# Reading an antibody interface with acylphosphatase

An arginine, set just after a glycine-rich loop, is the most distinctive residue of this site on acylphosphatase from Halomonadaceae, an enzyme that hydrolyzes acyl phosphates. The binder is an antibody Fv made of a VH and a VL chain. All structures and binding outcomes here are a computer model's predictions about the interface, not measurements.

Target sequence: MRYMQARVIGHVQGVGFRQATAQRARELDVVGYARNCDDGSVEVGMAGSDDNVTTLIDWLETGSPSSRVDQVTSEEIAPQQWSDFQTG

Starting design: VH: QVQLVQSGAEVKKPGASVKVSCKASGYTFTGFVINWVRQAPGQGLEWMGWINPFYGYTDYAQKVQGRVTMTADTSTSTAYMDLRSLRSDDTAVYYCARERDEEYDDNTAVWGQGTTVTVSS VL: DIVMTQTPLSLSVTPGQPASISCKSSQSMDDKYYPPQLYWYLQKPGQPPQLLIYEVSNRASGVPDRFSGSGSGTDFTLKISRVEAEDVGIYYCMQIFKGRWTFGQGTKVEIK

The predicted pose of the binder on its target:
Amino acid sequence: MRYMQARVIGHVQGVGFRQATAQRARELDVVGYARNCDDGSVEVGMAGSDDNVTTLIDWLETGSPSSRVDQVTSEEIAPQQWSDFQTG
Amino acid sequence: QVQLVQSGAEVKKPGASVKVSCKASGYTFTGFVINWVRQAPGQGLEWMGWINPFYGYTDYAQKVQGRVTMTADTSTSTAYMDLRSLRSDDTAVYYCARERDEEYDDNTAVWGQGTTVTVSS
Amino acid sequence: DIVMTQTPLSLSVTPGQPASISCKSSQSMDDKYYPPQLYWYLQKPGQPPQLLIYEVSNRASGVPDRFSGSGSGTDFTLKISRVEAEDVGIYYCMQIFKGRWTFGQGTKVEIK
């Protein structure tokens, strides 16, 4: 079980990005969250297999067709108790 | 209340520059990109670009690429659009706009009142 | 580049009658992971545009239920079930793709 947090910077709020991220995460059996931040970025918490979390992070580099992703940074985080993937 | 209030009308000669301001209030300014849209007389809406106020990232429409600079001052919650090398076909009303807030009940986008820029010799 | 094509470009309607405006995108807006970012705006005379419909079919706050949006793929429709005098103006569809906005040409709605 791998625990990661990413920050996605660009034109990523108000364009359905969090909803798209949640749908992709559920396909990958990744639990966590996607949350709009006060700096216009989206913070994404992820827990799942090494391969599936890596796949989701790679997807975030492109994002949904309506979003423009300029930068993704990520880091390992301490284990978390998530049961699903939430937006908000 | 969420508002975008723009600077006043401008009259310019070809070759000059114009800088339009857009002051935001009633929300976290850094939390949303600001889009700029113009409308020539009797014409439709034309997107010009956006700026992320916190990080300073921008994307510009190809038609104005190389002539436009969008900036933001987070200390005054003000976005700016600077258009250089003005031509007569830059005559338009210029709007700033913020996307709807997905998290709030009002579910509406916010537009400034518009700034008329007239370019004439 | 994406092109949004509206039809008709002008519409003259008897008060109380329905109106329908078509918007076609040059590329499909369907995607597996996200809702279509297709919007409808009304610009009343002398005013900035105001949002009517977001994400194809959702009414923005304060928009009367006589306005409805539908569609998928490349084809989208705005309907006004009973046109009122306050509905006069220019209607624009708009797509967001990679953060870029593309507007249709606009449809002018007038009362007969």

Numbering runs sequentially along each chain and follows no antibody scheme. Binder residues carry VH or VL; the others, such as that arginine, R18, belong to the target. Each mutant is made from the best design so far and compared with it.

## The CDR3 loops and the edges of the site

What does VH T108->V do in CDR-H3?

It is predicted to be neutral. Neither threonine nor valine keeps a steady hold on the target, which may be why the hydroxyl is dispensable. Elsewhere, VH E102 loses a hydrogen bond to the G14 backbone without evident cost. Threonine stays.

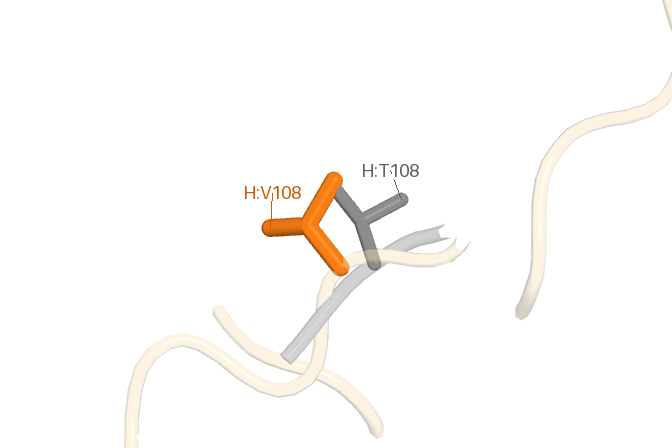
VH T108->V, with no target residue near enough to draw; close-ups show the old side chain in gray, the new in orange and target residues in blue. Dashes in these pictures mark polar contacts in a single prediction; the description keeps to bonds found in a majority of the models.

How does VL G99->S fare in CDR-L3?

The modelled interaction stays about the same. Glycine's backbone hydrogen-bonds to target H11 and to the S66 backbone. Serine keeps the S66 bond and rests against H11 instead of bonding to it. A small side chain appears to fit without adding anything, and glycine remains.

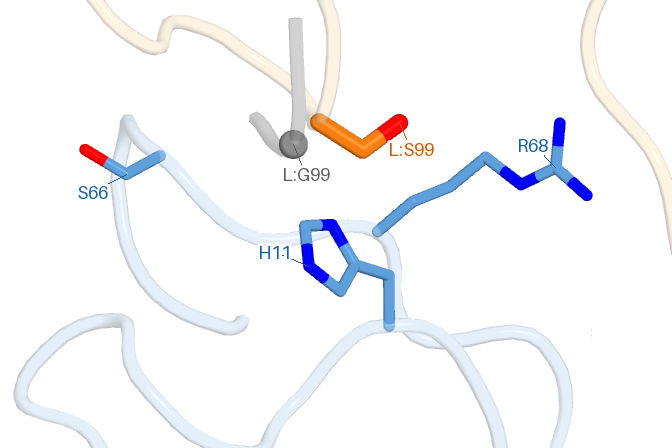
VL G99->S with target H11, S66 and R68.

What follows from VH T28->W in CDR-H1?

This swap is predicted to weaken binding and is dropped. Both residues lie against target D38, so the contacts do not explain the loss. A large indole may simply be a poor neighbor for this acidic loop.

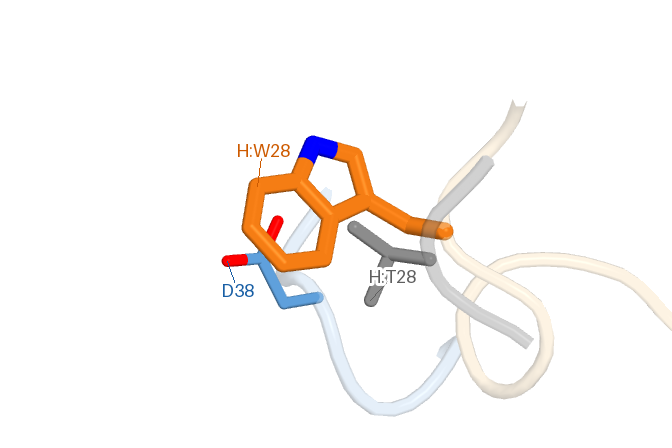
VH T28->W beside target D38.

Where does VL K32->L, in CDR-L1, leave the design?

Predicted binding is essentially unchanged. Lysine forms a salt bridge with E27 on a target helix, whereas leucine only grazes Q23. The bridge seems to contribute little, as is common for ion pairs open to water. The best design so far keeps lysine.

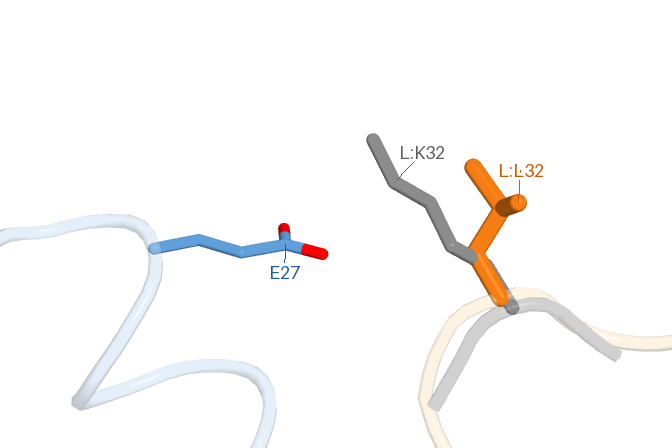
VL K32->L with target E27.

## CDR-H3 near target R18 and G14

What is the effect of VH E103->D?

It is computed to be favorable, and this mutant becomes the best design so far. Glutamate and aspartate both form a salt bridge with target R18, so no new contact accounts for the gain. With one methylene fewer, aspartate may present the same charge while giving up less flexibility.

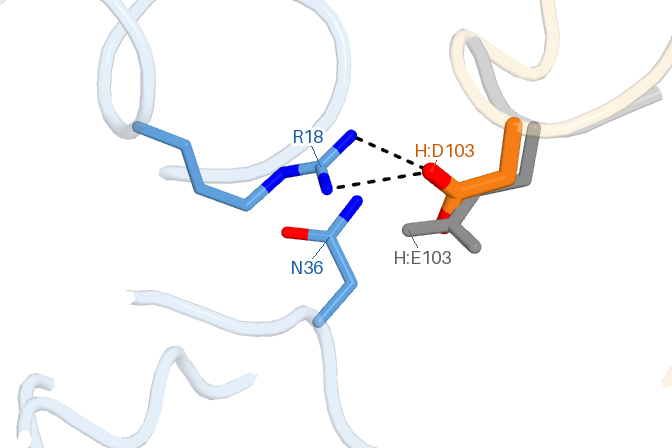
VH E103->D with target R18 and N36.

How does the same loop respond to VH R100->P?

The modelled interaction gets much weaker, so arginine stays. Either residue only brushes target G14, which suggests an indirect cause: proline restricts the backbone and removes its amide hydrogen, possibly straining CDR-H3. A different arginine, VL R100, also comes close to target R68, bringing like charges together.

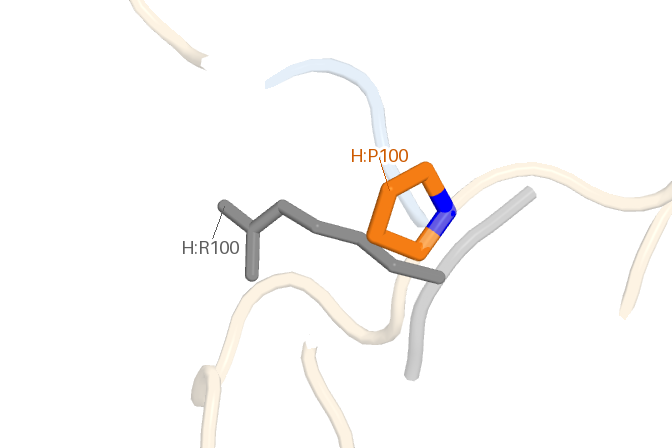
VH R100->P, with no target residue close enough to appear.

## The target's strands and helix face

What comes of VH Y57->I in CDR-H2?

It is predicted to strengthen binding and is carried forward. Tyrosine lies against target I9 and D70 and hydrogen-bonds to Q71, while isoleucine keeps only the D70 contact. Those losses do not explain an improvement, although a compact, branched side chain might sit more easily against these strands.

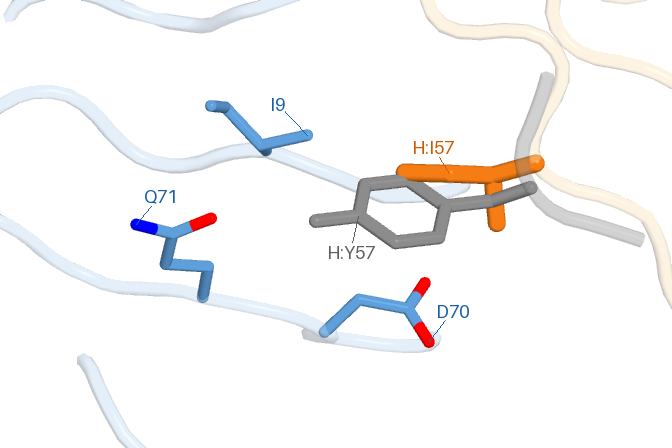
VH Y57->I with target I9, D70 and Q71.

What does VL Y33->W do at the helix face?

The computed effect is neutral, and tyrosine is retained. Both rings cover target A20, Q23, R24, E27 and W59, but tryptophan lacks tyrosine's hydrogen bond to E27. Aromatic coverage appears to matter more here than a polar link to E27, in keeping with VL K32->L.

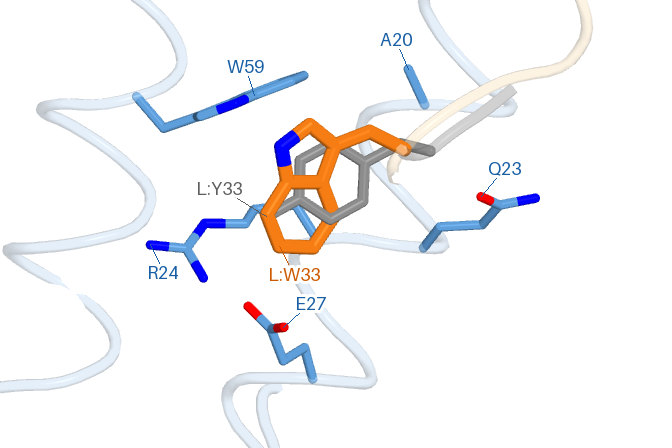
VL Y33->W with target A20, Q23, R24, E27 and W59.

## Binder glycines against target loops

How does VL G99->Y turn out?

It is predicted to be strongly deleterious and is discarded. Tyrosine preserves the backbone bond to target S66, presses on H11 and V15, and hydrogen-bonds to the Q13 backbone. However, H11 loses its hydrogen bonds with both VL G99 and VH W50, while VH T30 loses its bond to G40 and VH I57 parts from D70. Since serine is tolerated here, the likely problem is bulk that shifts neighboring loops.

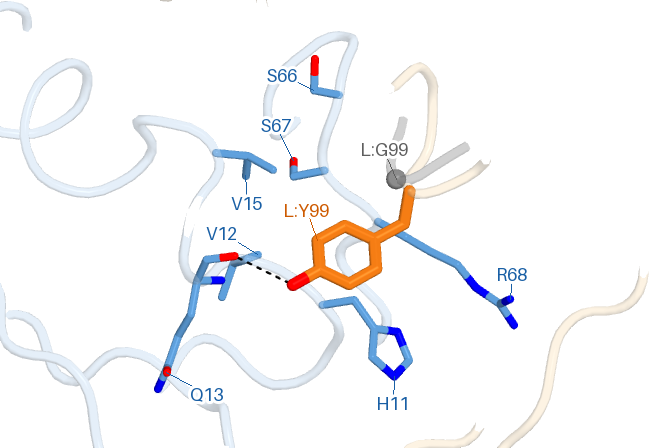
VL G99->Y among target H11, Q13, V15, S66 and R68.

What happens with VH G31->Y in CDR-H1?

Binding is predicted to weaken sharply, so glycine stays. Its backbone hydrogen-bonds directly to the backbone of target D38. Tyrosine trades that bond for side-chain contact with C37 and D38; VH T28 also leaves D38, and VH E102 loses its bond to V15. Glycine probably permits a close main-chain approach that a ring obstructs.

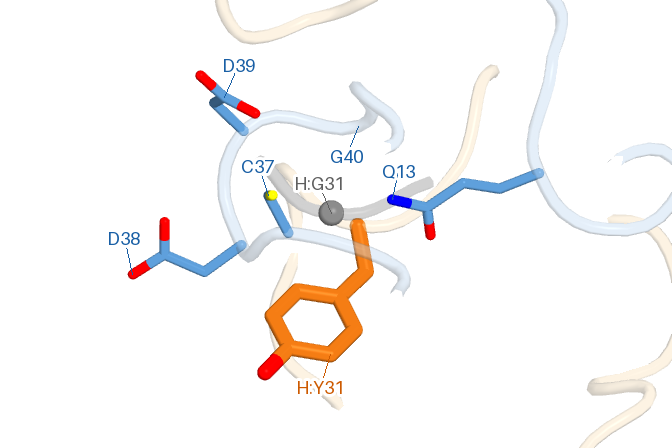
VH G31->Y with target Q13, C37, D38, D39 and G40.

## Around the target's glycine-rich loop

What does VH E102->S do to the interface?

It is computed to be unfavorable and is not kept. Glutamate hydrogen-bonds to the backbone of target G14, V15 and G16, leans on G14, and forms a salt bridge with R18. Backbone amides beside an arginine make a natural home for an anion. Serine, short and uncharged, retains only the G16 bond, and new contacts from VH D103 and VH N52 apparently cannot compensate.

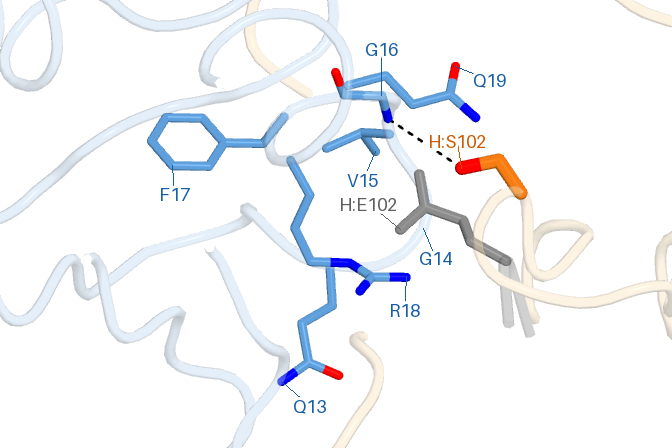
VH E102->S with the target stretch from Q13 to Q19.

How does VL Q37->L compare?

This swap is predicted to be neutral, and glutamine remains. Both side chains sit against target V15 and S66, suggesting that this position fills space and does not depend on its amide. Nearby, VH E102 loses its V15 bond but settles against R18.

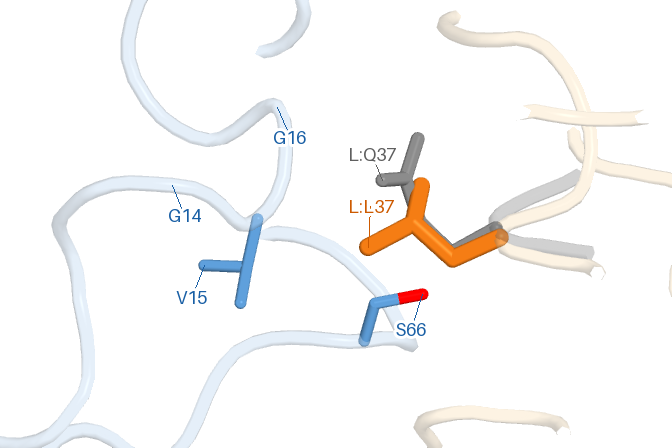
VL Q37->L with target G14, V15, G16 and S66.

What results from VH E102->N?

The modelled interaction becomes far weaker, and glutamate stays. Asparagine merely skims target Q19, giving up the R18 salt bridge and the bonds to the loop backbone. VL Q37 and VL I96 also lose contact with V15. Together with the serine mutant, this suggests that polarity is insufficient without glutamate's charge, reach or both.

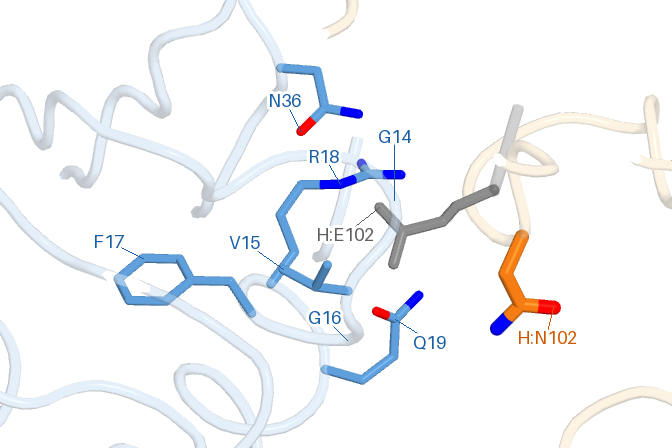
VH E102->N with target G14 through Q19 and N36.

And what of VH D103->R, next door?

It is predicted to be deleterious, so aspartate is kept. The salt bridge to target R18 disappears, and the new arginine lies against G88 instead. VH E102 also loses its bonds to V15 and G16. Both acids at this position pair with R18, making charge reversal the plausible cause.

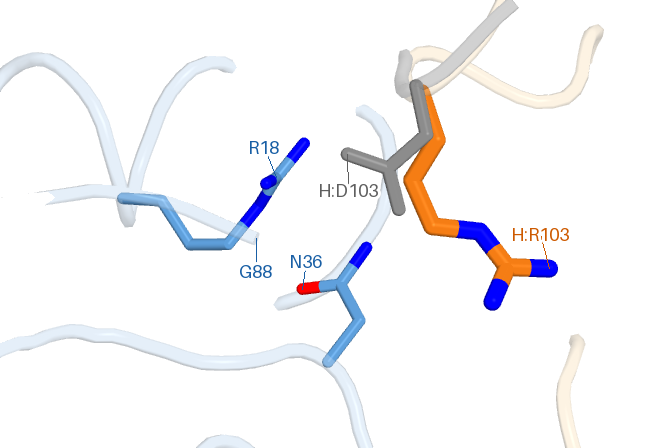
VH D103->R with target R18, N36 and G88.

## The CDR1 loops, CDR-L3 and CDR-H2

How do VH G31->P and VL G99->I fare together?

The pair is computed to be highly unfavorable and is set aside. The glycines bond to the backbones of target D38 and S66, respectively, but the mutant cannot be placed reliably on the target, so its contacts are unknown. Proline's rigidity or isoleucine's bulk could disturb those close approaches, and neither swap can be singled out.

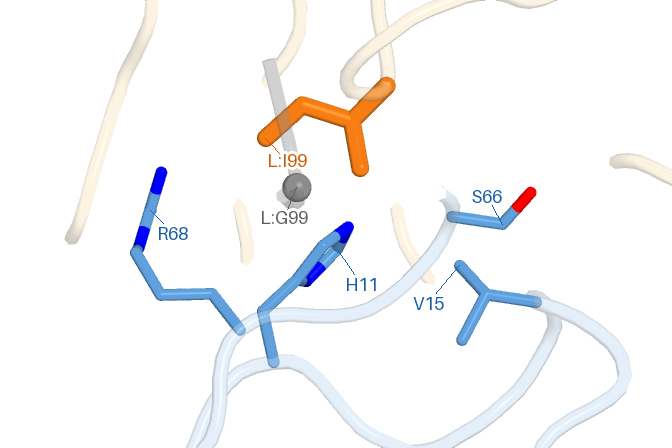
VL G99->I with target H11, V15, S66 and R68.

What does VL Y34->S bring about in CDR-L1?

The modelled interaction gets stronger, and serine joins the best design so far. Tyrosine touches target G16, Q19 and A20, while serine touches only A20. VL P35 now meets Q19, VH N52 bonds to the D39 backbone, and VH E102 rests on R18, though VH E102 and VL K98 lose some bonds to the target backbone. The smaller residue may let the loop settle better against the helix.

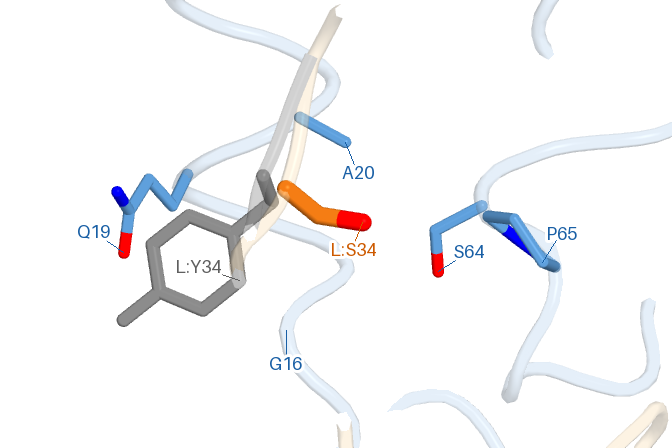
VL Y34->S with target G16, Q19, A20, S64 and P65.

What is the joint effect of VH N52->L and VH T58->D in CDR-H2?

The combination is predicted to be beneficial, and both swaps are kept. Leucine gives up asparagine's bond to the target D39 backbone and sits lightly by G10, D39 and G40. Where threonine hardly reaches R68, aspartate hydrogen-bonds to it through its own backbone. VH I57 gains contact with G10 and VL S34 with G16, and VL R100 no longer crowds the like-charged R68, while the bonds from VH T30 to G40 and VL G99 to H11 are lost. A better environment for R68 may contribute, but neither swap is tested alone.

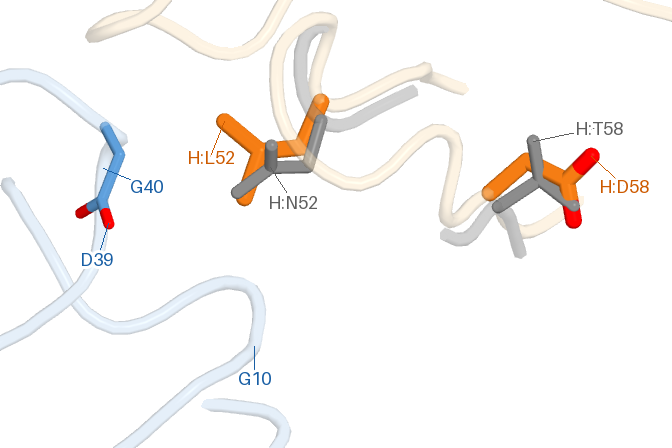
VH N52->L and VH T58->D with target G10, D39 and G40.

## The whole interface

The best design overall carries VH N52->L, VH Y57->I, VH T58->D, VH E103->D and VL Y34->S. It is predicted to bind far more strongly than the start, and its interface is modelled with confidence.

Final design: VH: QVQLVQSGAEVKKPGASVKVSCKASGYTFTGFVINWVRQAPGQGLEWMGWILPFYGIDDYAQKVQGRVTMTADTSTSTAYMDLRSLRSDDTAVYYCARERDEDYDDNTAVWGQGTTVTVSS VL: DIVMTQTPLSLSVTPGQPASISCKSSQSMDDKYSPPQLYWYLQKPGQPPQLLIYEVSNRASGVPDRFSGSGSGTDFTLKISRVEAEDVGIYYCMQIFKGRWTFGQGTKVEIK

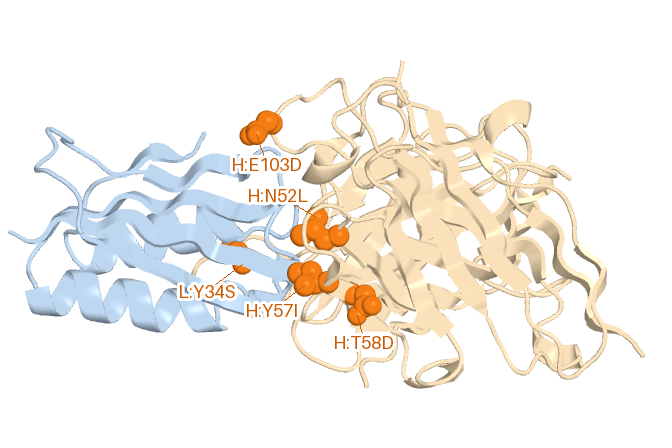
The final complex, with the target in pale blue, the binder in pale orange and side chains that differ from the start as orange spheres.

The predictions favor acids facing target R18 and the glycine-rich loop: glutamate at VH 102, reaching both backbone and arginine, and aspartate at VH 103. They also favor little bulk where backbones meet, with glycine at VH 31 against D38 and glycine or serine at VL 99 against S66.

In the final model, VH W50 and VH E99 hydrogen-bond to H11, VH D59 pairs with R68, and VH F54 and VH Y55 cover D39, although no mutant tests these positions. The helix face accepts tyrosine or tryptophan at VL 33, and leucine is tolerated at VL 32 and VL 37. Isoleucine at VH 57 and serine at VL 34 are preferred to tyrosine, and VH L52 and VH D58 are favored as a pair.

The predictions argue against large rings at VH 28, VH 31 and VL 99, proline at VH 100, short uncharged side chains at VH 102, and a positive charge at VH 103.